# Mutations in a minibinder directed at a Mucilaginibacter SRPBCC domain protein

The site on this SRPBCC domain-containing protein from Mucilaginibacter posed a mixed chemical problem. Its strands and loops placed nonpolar side chains among charged groups, amides and exposed backbone, so a binder had to cover the former without stranding the latter. All structures and binding changes described here were computational predictions, unconfirmed by measurement.

Target sequence: MLFNLNCYHYTNSAMMEAITHQVWIKASARRVYDAVTQQEGLTQWWITKATVKPEIGFINKFDEGKGGITPMQITALQPHSYVAWKCLLTDEWQNTTISFDITEQNGAVILNFRHDGWRAQTEYFSICNFHWARHLLMLKNYCETGKGRLDENRRENWGELHGLVNG

Starting 66-residue minibinder: SFKDLFEDEEDADAFFEMIVRIGGAIRDLLDEMHERGEISEEDYRRYVRRLIRFMRRVLRRFFNDD

Predicted complex (target, then binder):
């Protein structure tokens, strides 16, 4: 352990901002938990190239190509109910956290997603808010159908998200 | 890539973690210096941008730049 600057005291915590989304997934809590903890799931719905181990303290490494490597340290693993990561980038994501709160209800999952600890609601915060929504839709599709990438250009899939498409 | 400097994956992962932690510590120091008025807003933004760029290059060496 070279340097964990907790003496920094997280003086910025009082004014932190969060991106939040709630997603309803017709799948078991186990399936959703596996999708956000296992390499197979994470590479289907989030970032296609990654090194992942579901162990507290392990730093998952997500290869975003030209965007570089995103290191995410696993900080919590509560089987089938809760997963959290700390982002170790040095940009606006530094020291932010991502969490997946999984609640099973009536044969489905209510997933409460948070990307917490942002210093401000910047332009990049807003951009990430939209892209998290897109990726969480891919997560839902992966859990419900086994396919990680949506056919998002097919209008029928968009209607199903809102329960508006009725054949 | 930097992984080629190591005989096994565990050693490479430990070094990767060290690099990541050093980068975070430097960012935390820059933020602290800025909050205390020890560097100007202009210098702070410049140093943070350079750190972000540097870390992107270093971490990429583990996976993409052989």
């Amino acid at each position: 352990m070279l340097f964990n600057l907790n003496c920094y005291h997280y003086t910025n915590s009082a004014m932190m901002e969060a991106i939040t989304h709630q997603v309803w997934i017709k799948a078991s809590a186990r399936r959703v938990y596996d999708a956000v903890t296992q390499q197979e799931g994470l590479t289907q719905w989030w970032i296609t190239k990654a090194t992942v181990k579901p162990e507290i303290g392990f730093i998952n490494k997500f290869d975003e190509g030209k965007g570089g490597i995103t290191p995410m340290q696993i900080t919590a693993l509560q089987p089938h109910s809760y997963v959290a990561w700390k982002c170790l980038l040095t940009d606006e994501w530094q020291n932010t956290t991502i969490s997946f709160d999984i609640t099973e209800q009536n044969g489905a999952v209510i997933l409460n997603f948070r990307h917490d600890g942002w210093r401000a609601q910047t332009e990049y915060f807003s951009i990430c808010n939209f892209h998290w929504a897109r990726h969480l839709l891919m997560l839902k599709n992966y859990c419900e159908t086994g396919k990680g990438r949506l056919d998002e250009n097919r209008r029928e899939n968009w209607g199903e998200l809102h329960g508006l498409v009725n054949g | 890539s930097f992984k080629d400097l190591f005989e096994d994956e565990e050693d490479a992962d430990a070094f990767f973690e060290m690099i990541v932690r050093i980068g975070g510590a430097i960012r935390d120091l820059l933020d602290e210096m800025h909050e205390r008025g020890e560097i100007s807003e202009e210098d702070y933004r410049r140093y943070v941008r350079r750190l972000i760029r540097f870390m992107r290059r270093v971490l990429r060496r583990f996976f993409n730049d052989d």

Each mutant was built on and compared with the baseline, the best design up to that point.

## F16W, G24E, E35I

In the binder's first helix, Phe16 lay against target Lys61 and Pro71, the Gly24 backbone hydrogen-bonded to target Gln94, and Glu35 had no steady contact. The mutant scored far below the baseline. Trp16 reached target Leu88 but left Lys61, Glu24 rested on target Gln94 and Asn95, and the binder shifted, possibly to accommodate the added bulk.

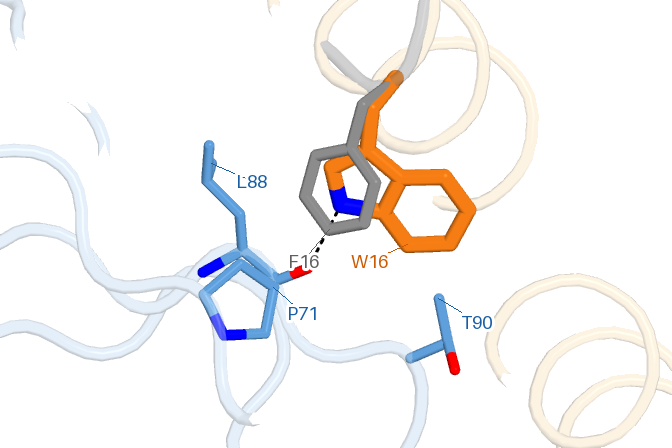
F16W near target Pro71, Leu88 and Thr90, with the old side chain gray, the new one orange and target residues blue. These views use one predicted model apiece and draw its polar contacts as dashes; some don't hold up in repeat predictions, and the text doesn't count them.

## D31F, E32F, L51I

Binder Asp31 formed a salt bridge with target Arg119, Glu32 had no stable partner, and Leu51 in the second helix touched target Thr90. The calculation strongly disfavored these mutations and placed the binder unreliably. Phenylalanine cannot form a salt bridge, which may have contributed.

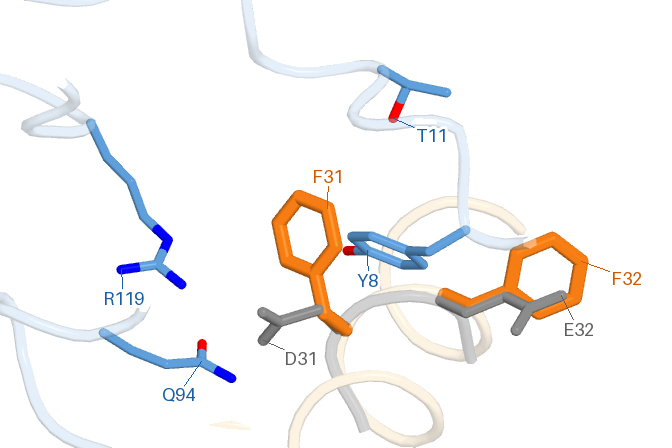
D31F and E32F overlaid on the earlier pose near target Gln94 and Arg119.

## E35K, R56V, L59V

Binder Glu35 was unengaged, Arg56 lay against target Gly68, and Leu59 covered target Ile69 and Pro71. The set was predicted to be highly deleterious, and no dependable binding geometry emerged. Valine is shorter and a poorer helix former than either residue it replaced, so both reach and helix stability may have suffered.

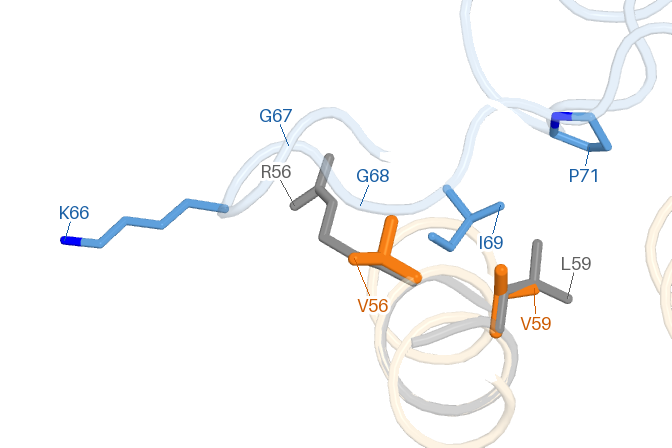
R56V and L59V overlaid on the earlier pose near target Gly68, Ile69 and Pro71.

## R21N, M55Y

Binder Arg21 and Met55 only grazed target Gln73 and Thr90, respectively. Their replacement was predicted to destabilize the complex. Neither new residue held a steady contact, and so small a change at the interface did not explain the result.

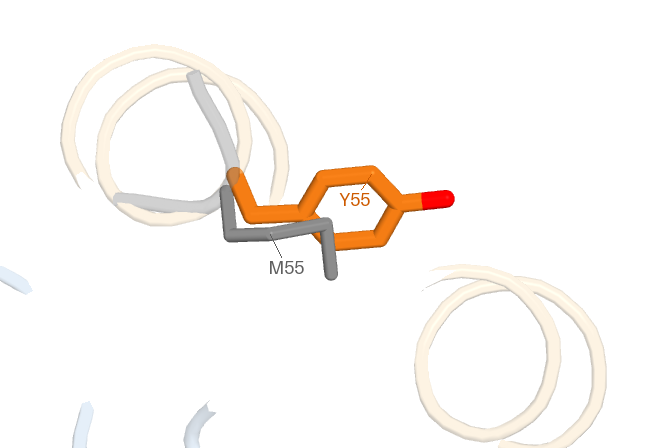
M55Y, with no target residue close enough to be drawn.

## E17L, L59F, F63A

Binder Glu17 contacted target Ile59, Leu59 covered target Ile69 and Pro71, and the loop residue Phe63 lay against target Lys61 and Ile69. This mutant scored below the baseline. Leu17 kept its contact and Phe59 added target Leu89, but Ala63 no longer reached Lys61. Binder Asp28 also lost its hydrogen bond to target Gln94, so losses elsewhere may have outweighed the new packing.

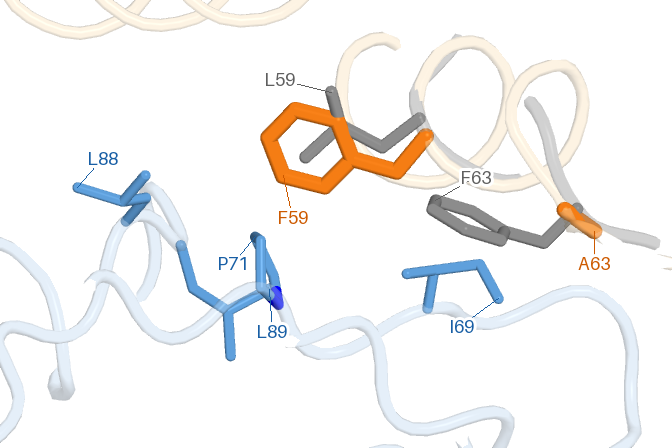
L59F and F63A near target Ile69, Pro71, Leu88 and Leu89.

## D28V, M55A, R56S

Binder Asp28 hydrogen-bonded to target Gln94, Met55 brushed target Thr90, and Arg56 touched target Gly68. A large destabilization was predicted. The binder moved, bringing Ala55 onto target Leu89 and leaving Ser56 in marginal contact. Val28, which has no polar side-chain group, lost the hydrogen bond, one plausible cost among several.

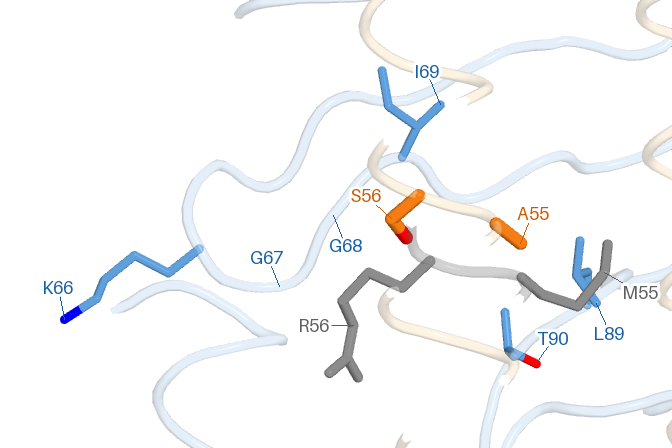
R56S and M55A near target Gly68, Ile69, Leu89 and Thr90.

## F63Y, N64E

In the binder's terminal loop, Phe63 rested on target Lys61 and Ile69, while Asn64 had no lasting contact. The pair was predicted to be neutral and was not retained. Tyr63 preserved both contacts, as suited a similar ring, and Glu64 found no partner.

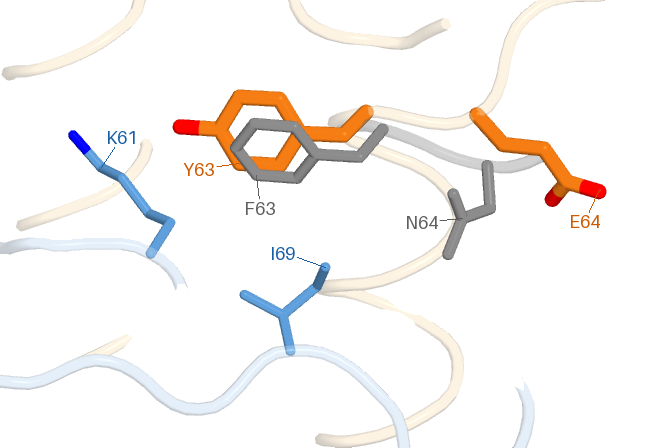
F63Y and N64E near target Lys61 and Ile69.

## D28W, L59V, N64H

Binder Asp28 bonded to target Gln94, Leu59 contacted target Ile69 and Pro71, and Asn64 was free. The calculation heavily disfavored the mutant. In a shifted pose, Val59 kept both partners and His64 skimmed target Asp63 and Ile69. Trp28 made no steady contact, again suggesting a cost to losing the hydrogen bond there.

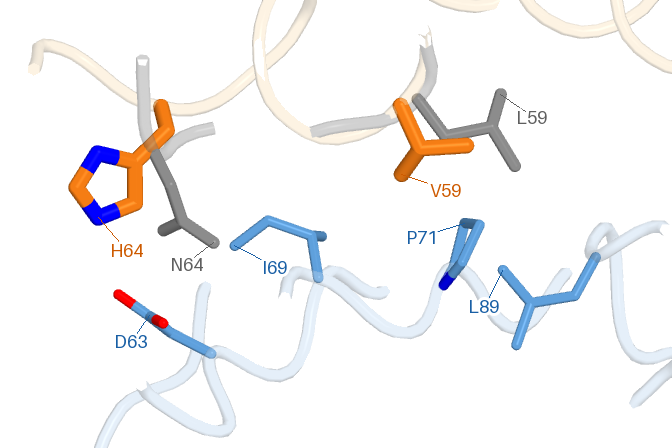
L59V and N64H near target Asp63, Ile69, Pro71 and Leu89.

## A25E, F63A

Binder Ala25 had no steady contact, whereas Phe63 covered target Lys61 and Ile69. The mutant fell far below the baseline in score. Glu25 remained unpaired, and Ala63 made only glancing contacts. Both mutants carrying F63A had declined, suggesting that the ring mattered, although neither isolated it.

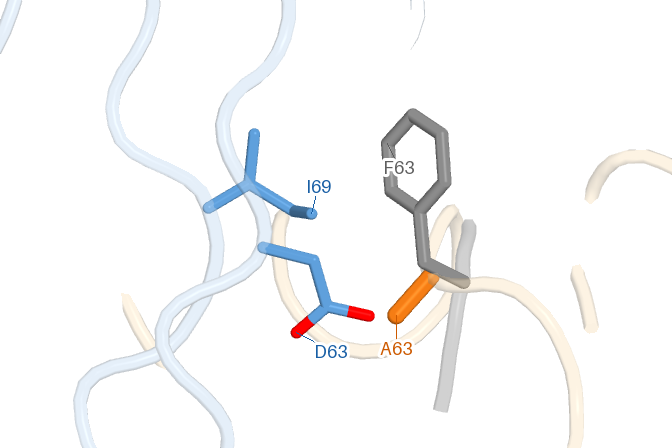
F63A near target Asp63 and Ile69.

## E32M, L59F

Binder Glu32 lacked a partner, and Leu59 sat on target Ile69 and Pro71. These mutations were predicted to be deleterious. Met32 stayed unengaged, and Phe59 again added target Leu89. As in the earlier L59F mutant, binder Val20 lost its packing on target Pro71 and binder Arg27 on target Thr90, hinting that the rigid ring disturbed the first helix's fit.

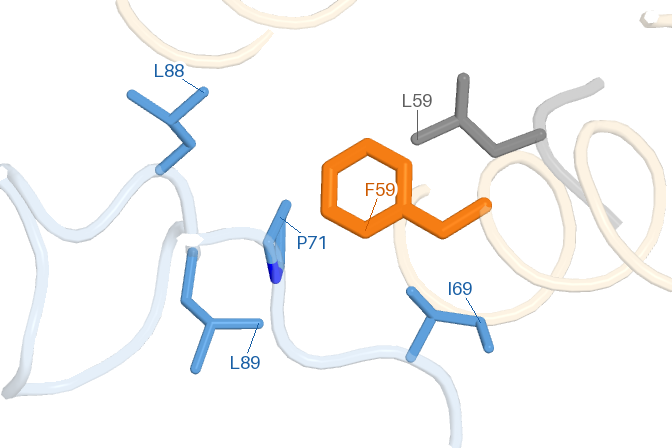
L59F near target Ile69, Pro71, Leu88 and Leu89.

## D13Y, D31Y, I52Y

Binder Asp13 and Asp31 formed salt bridges with target Lys61 and Arg119, respectively, and Ile52 touched target Thr90 and Asp91. The three tyrosines were predicted to destabilize the complex severely, and its arrangement became uncertain. Removing two charge pairs while adding bulk was a likely cause.

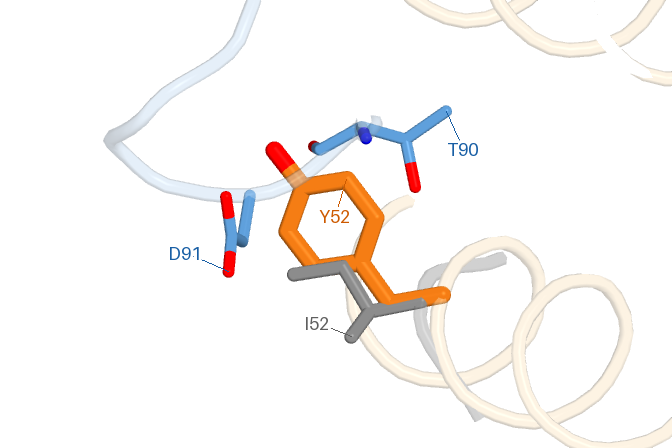
I52Y overlaid on the earlier pose near target Thr90 and Asp91.

## L51S, L59N

Binder Leu51 contacted target Thr90, and Leu59 covered target Ile69 and Pro71. This pair was strongly disfavored by the calculation. Ser51 scarcely reached Thr90, and Asn59 hydrogen-bonded to the Ile69 backbone but lost Pro71. The new bond apparently did not repay the loss of nonpolar surface.

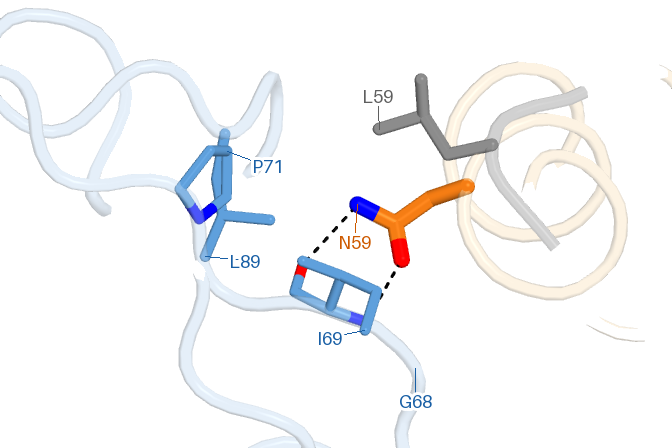
L59N near target Gly68, Ile69, Pro71 and Leu89.

## E17D, D28N, F63Y

Binder Glu17 touched target Ile59, Asp28 bonded to target Gln94, and Phe63 lay on target Lys61 and Ile69. The mutant scored above the baseline and replaced it. Asp17 kept its packing and took over the Lys61 salt bridge from binder Asp13. Asn28, whose amide can both donate and accept hydrogen bonds, engaged target Gln94 and Asn95. Tyr63 kept the ring's contacts and had appeared neutral alongside N64E, so the gain probably came from one or both of the other mutations.

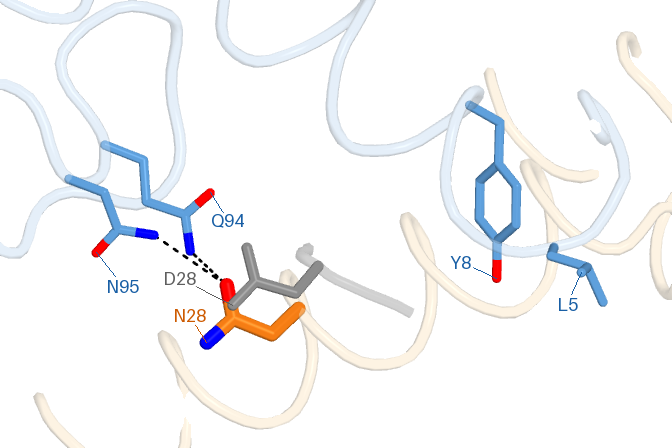
D28N near target Gln94 and Asn95.

## E35P, D66E

In the new baseline, binder Glu35 grazed target Asn12, and the terminal Asp66 had no steady contact. The predicted effect was negligible, and the baseline was kept. Neither new residue engaged the target, consistent with peripheral positions.

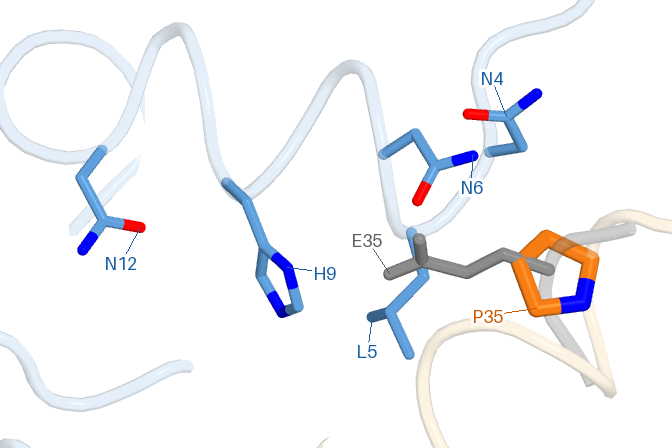
E35P near target Asn4, Leu5, Asn6, His9 and Asn12.

## F15A, L59M

Binder Phe15 had no stable target contact, and Leu59 now only skimmed target Ile69 and Pro71. The pair was predicted to be beneficial and was carried forward. Met59 packed against target Ile69, Pro71 and Leu89, and its backbone hydrogen-bonded to that of Ile69. Its flexible, unbranched chain may have fitted where phenylalanine had been awkward. Ala15 made no contact, but an indirect contribution could not be excluded.

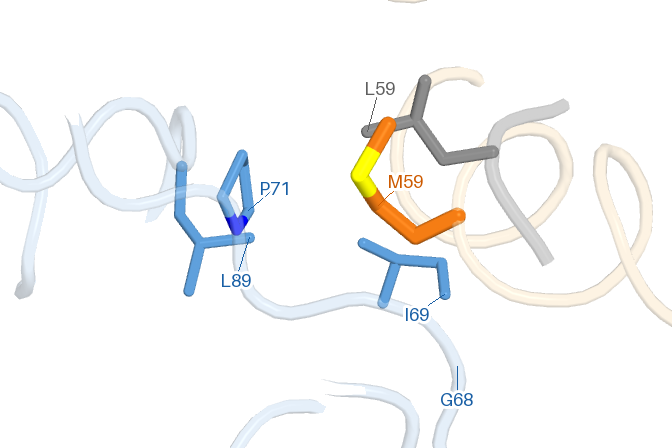
L59M near target Gly68, Ile69, Pro71 and Leu89.

## F16L, M59E, R60K

Binder Phe16 covered target Lys61, Ile69 and Pro71, and Met59 covered Ile69, Pro71 and Leu89. Binder Arg60 touched target Gly68 and bonded to the backbone of target Lys66. The calculation disfavored the mutant. Leu16 retained only Lys61, Glu59 kept only its packing and backbone bond with Ile69, and Lys60 lost the hydrogen bond. Uncovering the nonpolar patch and placing a charge beside it probably contributed.

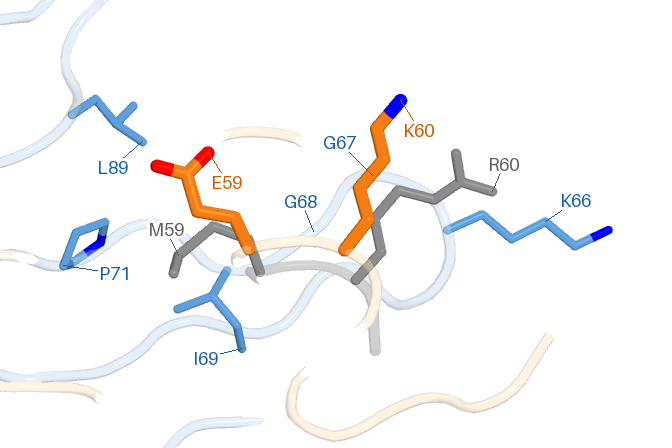
M59E and R60K near target Lys66, Gly68, Ile69, Pro71 and Leu89.

## D8S, I22L, R57E

Binder Asp8, Ile22 and Arg57 had no steady target contacts. The mutant scored level with the baseline and was not adopted. The new residues likewise stayed clear of the target, which probably explained the indifference.

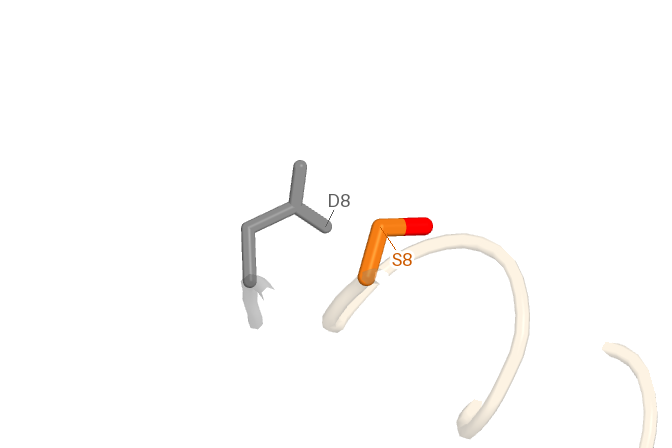
D8S, with no target residue close enough to be drawn.

## Final design

The best design carried F15A, E17D, D28N, L59M and F63Y. It scored far above the starting design, and its interface was predicted with confidence.

Final sequence: SFKDLFEDEEDADAAFDMIVRIGGAIRNLLDEMHERGEISEEDYRRYVRRLIRFMRRVMRRFYNDD

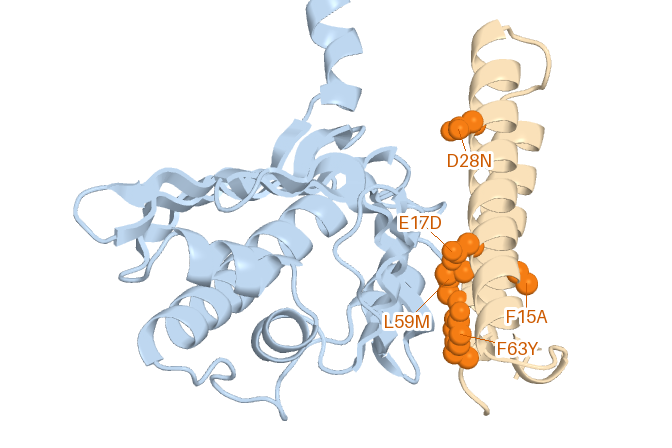
The final complex, with the target pale blue, the binder pale orange and side chains that differ from the start as orange spheres.

## What the predictions favored

The predictions favored nonpolar cover over target Ile69, Pro71, Leu88 and Leu89, supplied by binder Phe16, Val20 and a flexible methionine at 59. An aromatic ring at binder position 63 lay across target Lys61 and Ile69, while binder Ile52 and Met55 covered target Thr90.

Around this core, the favored design matched polar partners. Binder Asp17 and Asp31 paired with target Lys61 and Arg119, and the amide of binder Asn28 bonded to target Gln94 and Asn95. Binder Arg27 and Arg60 bonded to the target backbone at Thr90 and Lys66, respectively.

Disfavored mutants carried valine, phenylalanine or polar residues at binder position 59, alanine at 63, tryptophan or leucine at 16, nonpolar residues at 28, or aromatics at 31. Because mutations always came in groups, these preferences remained inferences.